User: How does an antibody grip a surface that mixes greasy side chains, which favor burial, with charges that need water or a partner? My target is a bacterial BrnT family toxin.

Target: MKFEWDEEKNKTNQIKYGISFDVAREIFDDPFTLSFLDERFNYLEERWISIGQSKNDKIIVVAHLFYNEKGEEIIRIISARKATQKERKAYEKI

Starting antibody Fv: VH: QVQLVQSGAEVKKPGASVKVSCKASGYTYTKYIDHWVRQAPGQGLEWMGYISSDGGRTSYHQNFKDRVTMTRDTSISTAYMELSRLRSDDTAVYYCARNSDSLPIRNLIYIWGQGTTVTVSS VL: DIVMSQSPSSLSASVGDRVTITCKSSQSLLLDYVGVFMLAWYQQKPGKSPKLLIYWASKRASGVPDRFSGSGSGTDFTLTISSLQPEDFATYYCQQYYSGYTFGQGTKLEIK

Model: It must cover the former without stranding the latter. All structures and effects here are computed, from a model's rating of the predicted interface, rather than measured. Binder residues are labelled heavy or light, the rest are the target's, and numbering is sequential along each chain.

User: Light Tyr101, in CDR-L3, has no steady target contact. Should I expect Tyr101→Arg to boost binding?

Model: Yes, a large boost is predicted, and this mutant becomes the baseline. The arginine only grazes Ile94, but heavy Tyr50 now packs there, and heavy Arg57 hydrogen-bonds to the Tyr91 and Ile94 backbones. Positive charge may suit Ile94 because it is the C-terminus.

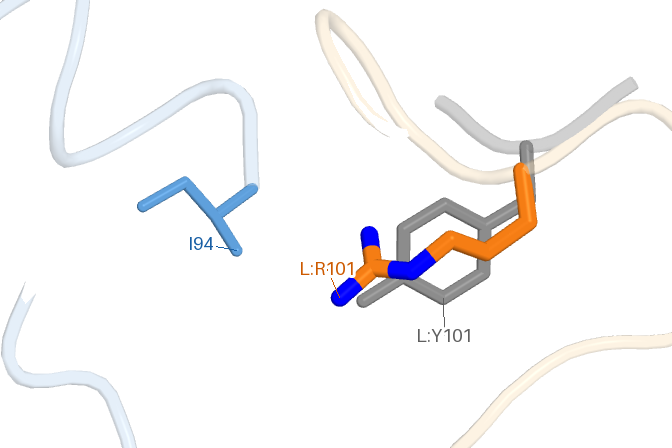
Light Tyr101→Arg near Ile94, the old binder overlaid on the new pose, with the old side chain gray, the new orange and target residues blue. Only one of the repeated predictions is pictured each time, with dashes for its possible hydrogen bonds; only those that persist from model to model count as bonds in the text.

User: Heavy Tyr50 and Arg57 touch Phe32 and bond to the C-terminal backbone, while light Ser99 touches Lys93. How do heavy Tyr50→Arg, heavy Arg57→Pro and light Ser99→Leu affect recognition?

Model: Predicted recognition suffers. Heavy Arg50 loses the Ile94 packing, and light Leu99 hardly reaches Lys93. Proline cannot donate heavy Arg57's hydrogen bonds, which plausibly contributes.

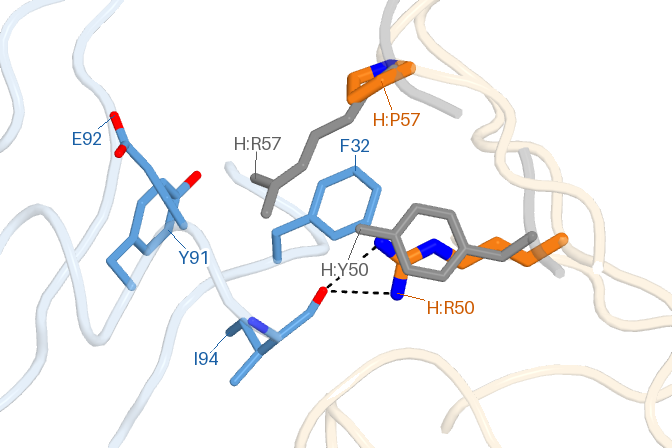
Heavy Arg57→Pro and Tyr50→Arg with Phe32, Tyr91, Glu92 and Ile94.

User: Heavy Tyr32, in CDR-H1, grazes Pro31. Is the binder improved by Tyr32→His?

Model: It appears not; predicted binding is about the same. Histidine also just brushes Pro31, suggesting a peripheral position.

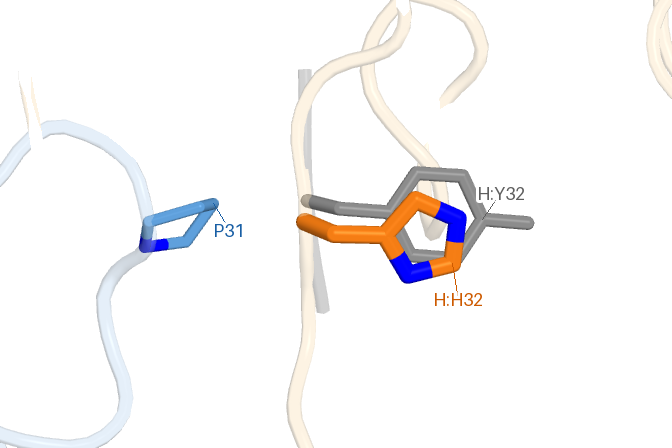
Heavy Tyr32→His beside Pro31.

User: Light Ser99 rests against Lys93. What does Ser99→Arg do to binding?

Model: Nothing notable; modelled binding holds steady, and the baseline stays. Arginine keeps that contact and finds no acidic partner, which may explain the indifference.

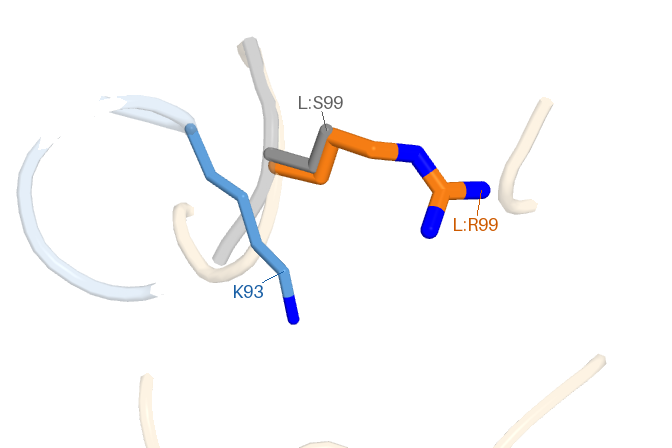
Light Ser99→Arg beside Lys93.

User: Heavy Lys31 touches Asp29 and Pro31, heavy Asn107 bonds to Thr33's backbone, and light Val36 touches Phe36. Should I expect a boost from heavy Lys31→Asp, heavy Asn107→Asp and light Val36→Ile?

Model: No, expect a steep decline. The pose shifts, heavy Asp107 loses steady contact, and light Ile36 only skims Leu34. Heavy Asp31 makes a backbone bond with Asp29, but their like charges may repel.

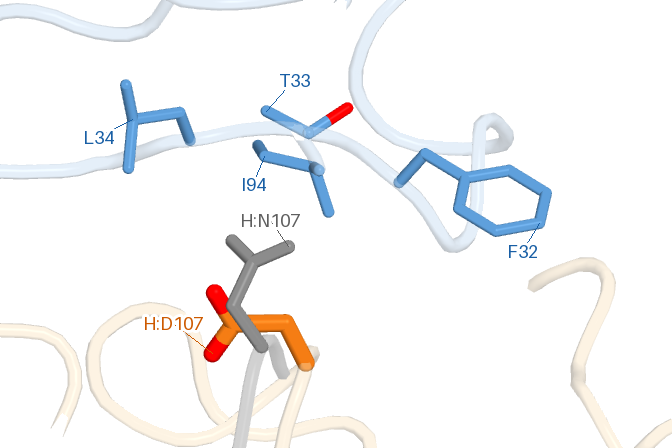
Heavy Asn107→Asp with Phe32, Thr33, Leu34 and Ile94.

User: Heavy Ile33 covers Pro31 and Phe32, heavy Arg106 bonds to Thr33 and the Phe28 and Asp30 backbones, and heavy Asn107 bonds to Thr33. Could you explain how heavy Ile33→Tyr, Arg106→Tyr and Asn107→Asp affect recognition?

Model: Predicted recognition suffers badly. The model cannot place this mutant reliably, so contacts offer no explanation; added bulk and lost positive charge are only guesses.

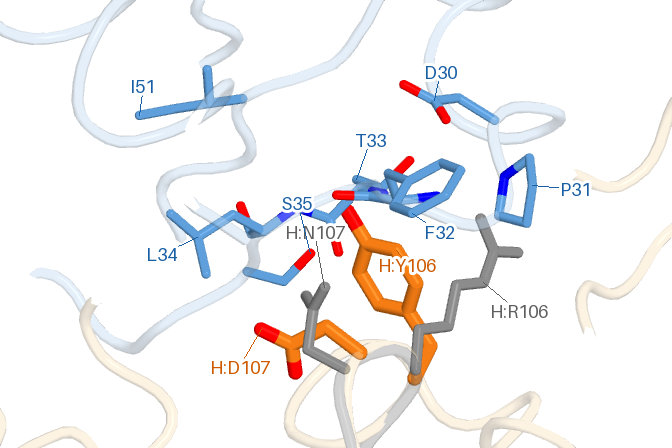
Heavy Arg106→Tyr and Asn107→Asp overlaid on the baseline pose near Asp30, Pro31, Phe32 and Thr33.

User: Heavy Leu103 touches Phe28, Ser35 and Phe66, light Tyr33 bonds to Arg81 and Glu87, and light Arg101 grazes Ile94. Is the binder improved by heavy Leu103→Ile with light Tyr33→Phe and Arg101→Tyr?

Model: It appears not; predicted binding worsens. Heavy Ile103 reaches additional hydrophobic residues, but light Phe33 trades hydrogen bonds for packing. Reversing the helpful substitution at light 101 probably contributes.

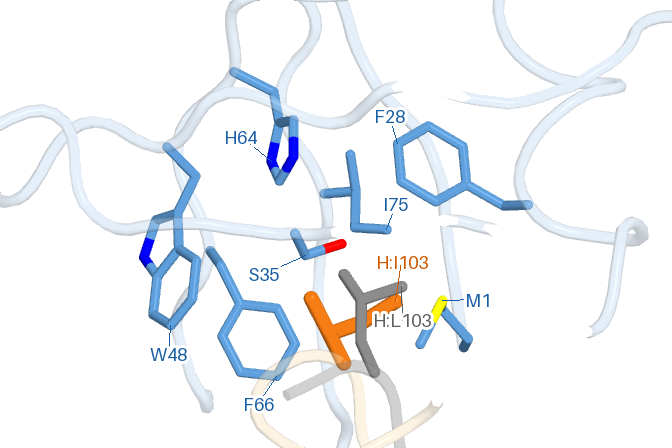
Heavy Leu103→Ile among Met1, Phe28, Trp48, Phe66 and Ile75.

User: Heavy Arg106, in CDR-H3, lies against Pro31 while bonding to Phe28, Asp30 and Thr33. What does Arg106→Gln do?

Model: It greatly weakens predicted binding. Glutamine bonds to Ser35 and Thr33's backbone instead, and neighboring heavy Leu103 and Pro104 lose some packing. A long cation reaching the Phe28 and Asp30 carbonyls seems to anchor this loop.

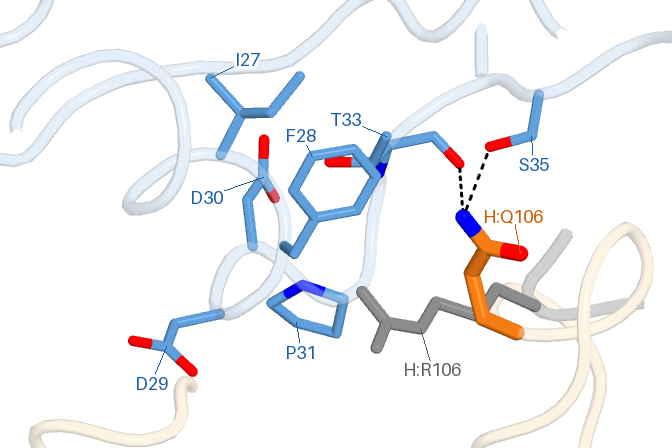
Heavy Arg106→Gln with Phe28, Asp30, Thr33 and Ser35.

User: Heavy Ile33, Tyr50 and Arg57 surround Phe32, the latter two also bonding to the target's tail. Should I expect Ile33→Leu, Tyr50→Phe and Arg57→Tyr to boost binding?

Model: No, expect a large decline. All three still touch Phe32, but the bonds to the Tyr91, Glu92 and Ile94 backbones disappear. Covering Phe32 is apparently not enough.

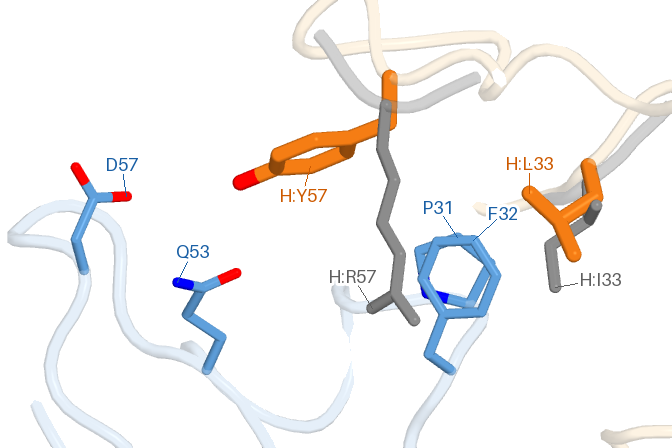
Heavy Arg57→Tyr and Ile33→Leu near Pro31 and Phe32, the old binder overlaid on the new pose.

User: Heavy Tyr32 grazes Pro31, heavy Asn107 bonds to Thr33, and light Trp56 touches Phe36 and Trp48. I wonder how heavy Tyr32→Met, heavy Asn107→Val and light Trp56→Tyr affect recognition.

Model: Predicted recognition improves, and all three join the baseline. Heavy Val107 nestles against Phe32, Leu34 and Ile94, while heavy Met32 stays peripheral. Light Tyr56 lies along Leu34 to Phe36, bonding to Ser35's backbone, and light Lys59 gains a salt bridge with Glu39. Valine plausibly suits its greasy surroundings, but no substitution can be credited alone.

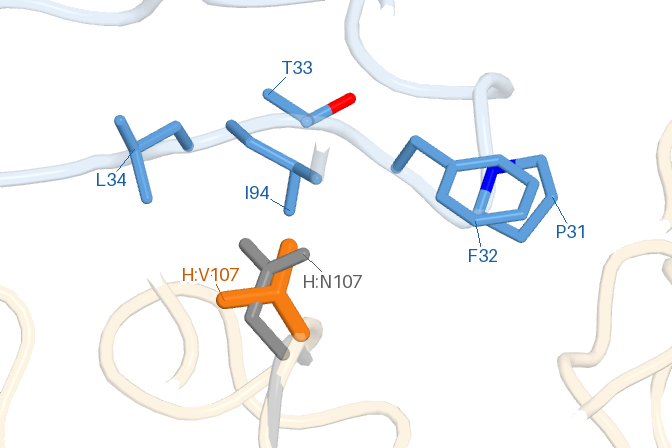
Heavy Asn107→Val with Phe32, Thr33, Leu34 and Ile94.

User: Heavy Arg106 still holds Phe28, Asp30 and Pro31, light Tyr33 now touches Ile51, Glu87 and Ala90, and light Ser99 brushes Lys93. Is the binder improved by heavy Arg106→Lys with light Tyr33→Leu and Ser99→Thr?

Model: It appears not; modelled binding worsens. Heavy Lys106 keeps the backbone bonds but leaves Pro31, and light Leu33 retains only Glu87. Lost packing may outweigh light Thr99's new bond to Lys93's backbone.

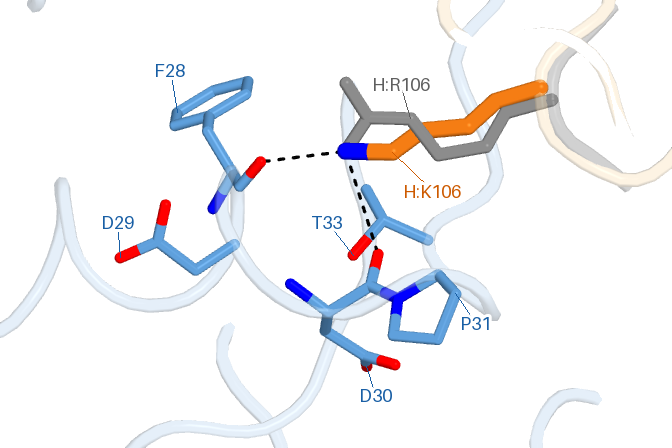
Heavy Arg106→Lys with Phe28, Asp30 and Pro31.

User: Heavy Tyr50, in CDR-H2, touches Phe32 and Ile94 and bonds to the latter's backbone. What does Tyr50→Ser do?

Model: It weakens predicted binding. Serine makes no lasting contact, presumably being too short to deliver its hydroxyl or replace the ring.

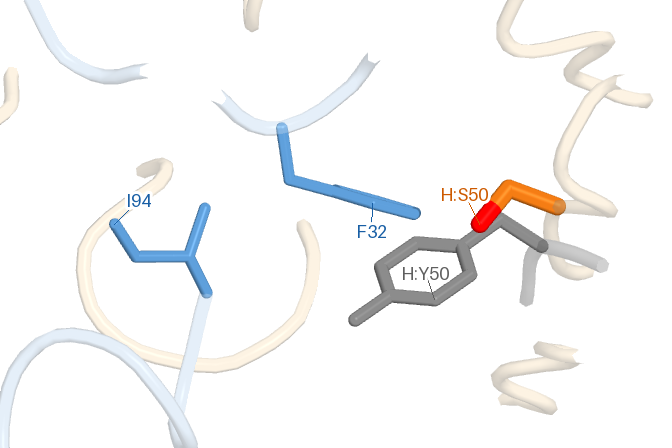
Heavy Tyr50→Ser with Phe32 and Ile94.

User: Heavy Lys31 lies against Asp29 and Pro31. Should I expect Lys31→Asp alone to boost binding?

Model: No, expect a sharp decline. Aspartate keeps Pro31 but loses Asp29, and heavy Arg57 loses its Glu92 bond. Repulsion from Asp29 and neighboring Asp30 is the likely cause.

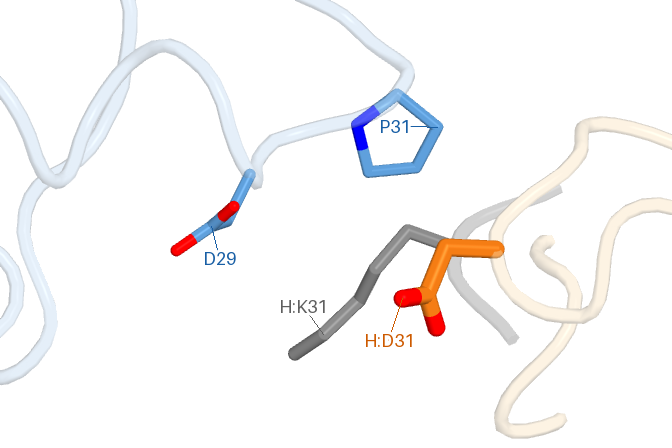
Heavy Lys31→Asp with Asp29 and Pro31.

User: Heavy Arg57 holds Phe32 and the tail's backbone, light Lys59 pairs with Glu39, and light Arg101 touches Ile94. Help me understand recognition after heavy Arg57→Ile with light Lys59→His and Arg101→Ile.

Model: It suffers severely in the prediction. Heavy Ile57 merely skims Phe32, both light positions disengage, and heavy Tyr50 releases Ile94. Losing these long, positive hydrogen-bond donors probably matters, though their shares cannot be separated.

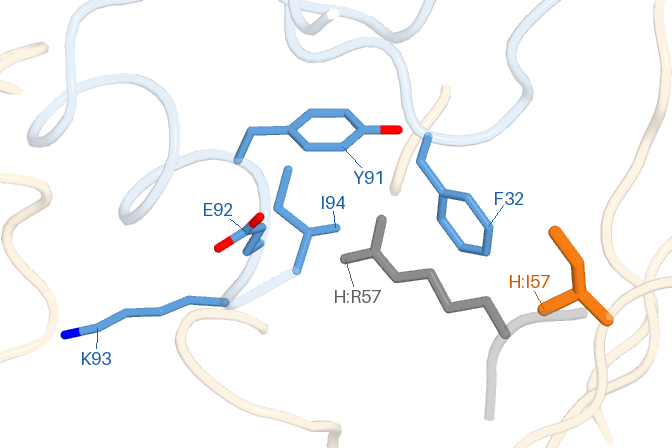
Heavy Arg57→Ile with Phe32, Tyr91, Glu92 and Ile94.

User: Light Val34, in CDR-L1, touches only Phe36. Is the binder improved by Val34→Tyr?

Model: It appears so; predicted binding strengthens, making this mutant the baseline. Tyrosine keeps Phe36, adds packing with Arg40, Ile49, Ile51 and Glu87, and hydrogen-bonds to Arg81 and Glu87. Its ring seems to fill a pocket beyond valine's reach.

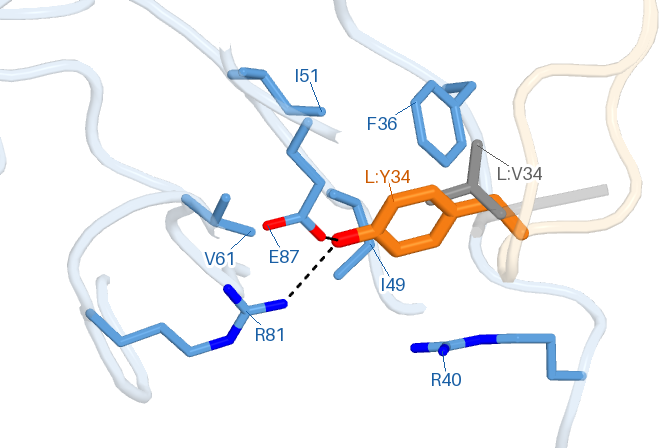
Light Val34→Tyr among Phe36, Arg40, Ile49, Ile51, Arg81 and Glu87.

User: Heavy Tyr50 holds Phe32 and Ile94, heavy Ser52 touches Phe32, and heavy Leu103 meets Phe28, Thr33, Ser35 and Phe66. What do Tyr50→Leu, Ser52→Phe and Leu103→Phe do?

Model: They weaken computed binding. Heavy Leu50 and Phe52 touch only Phe32, while heavy Phe103 exchanges Phe28 and Thr33 for Trp48 and His64. Heavy Arg57 loses Phe32, Tyr91 and Glu92, so a looser hold on the tail may contribute.

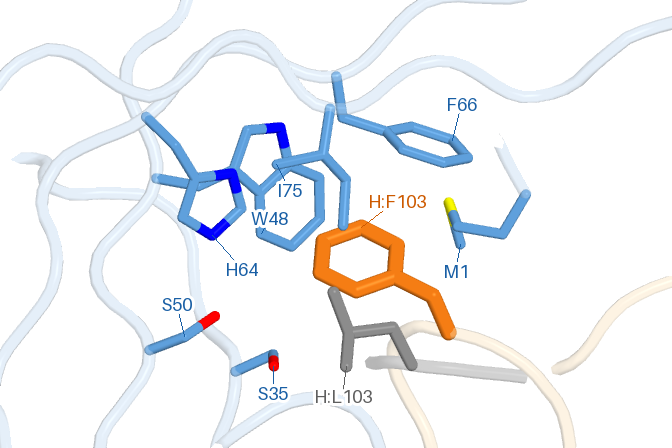
Heavy Leu103→Phe with Ser35, Trp48, His64 and Phe66.

User: Light Tyr34 occupies its pocket, bonding to Arg81 and Glu87. How does Tyr34→Phe affect recognition?

Model: Predicted recognition looks essentially the same, so tyrosine stays. Phenylalanine loses those bonds but keeps the packing and adds Val61, suggesting that the ring matters more than the hydroxyl.

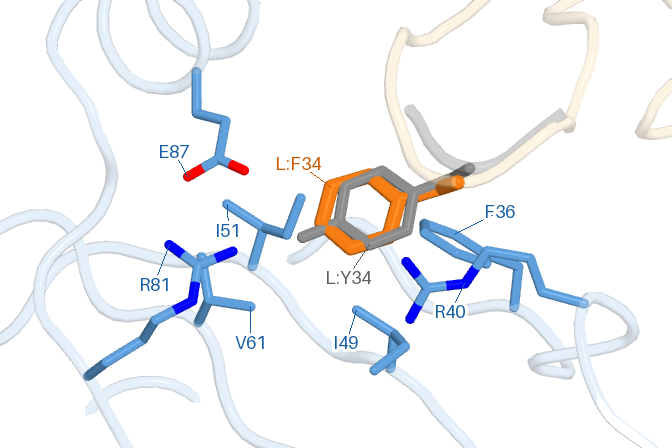
Light Tyr34→Phe among Phe36, Ile49, Ile51, Val61, Arg81 and Glu87.

User: Which design is best overall?

Model: The one carrying heavy Tyr32→Met and Asn107→Val with light Val34→Tyr, Trp56→Tyr and Tyr101→Arg. Its interface is confidently modelled, and its predicted binding is far better than the starting design's.

Final sequences: VH: QVQLVQSGAEVKKPGASVKVSCKASGYTYTKMIDHWVRQAPGQGLEWMGYISSDGGRTSYHQNFKDRVTMTRDTSISTAYMELSRLRSDDTAVYYCARNSDSLPIRVLIYIWGQGTTVTVSS VL: DIVMSQSPSSLSASVGDRVTITCKSSQSLLLDYYGVFMLAWYQQKPGKSPKLLIYYASKRASGVPDRFSGSGSGTDFTLTISSLQPEDFATYYCQQYYSGRTFGQGTKLEIK

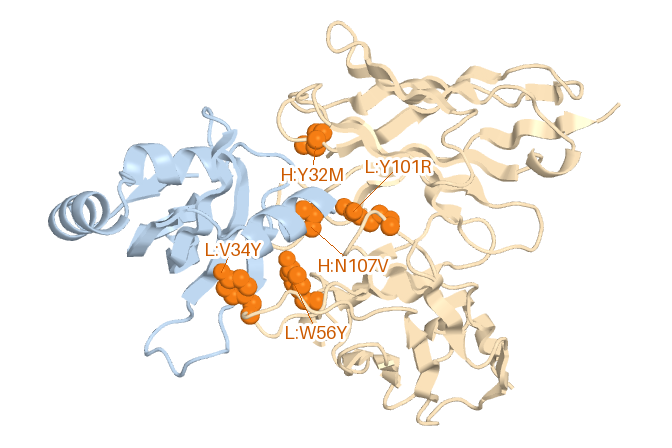
The whole final complex, target pale blue and binder pale orange, with side chains that differ from the start as orange spheres.

User: What does this target want from a binder?

Model: The predictions favor positive side chains at two places: heavy Lys31 and Arg106 by the acidic turn around Asp29, and light Arg101 and probably heavy Arg57 by the C-terminus. They favor tyrosine at heavy 50, spanning Phe32 and Ile94, and either tyrosine or phenylalanine at light 34, reaching Ile49 and Ile51. Hydrophobic heavy Leu103 and Val107, and light Tyr56 along the target's strand, also look suitable, though that evidence comes from combined substitutions. Heavy 32 and light 99 tolerate some change.

They disfavor acid at heavy 31, glutamine at heavy 106, a small residue at heavy 50, and combinations that surrender hydrogen bonds to the target's C-terminal backbone.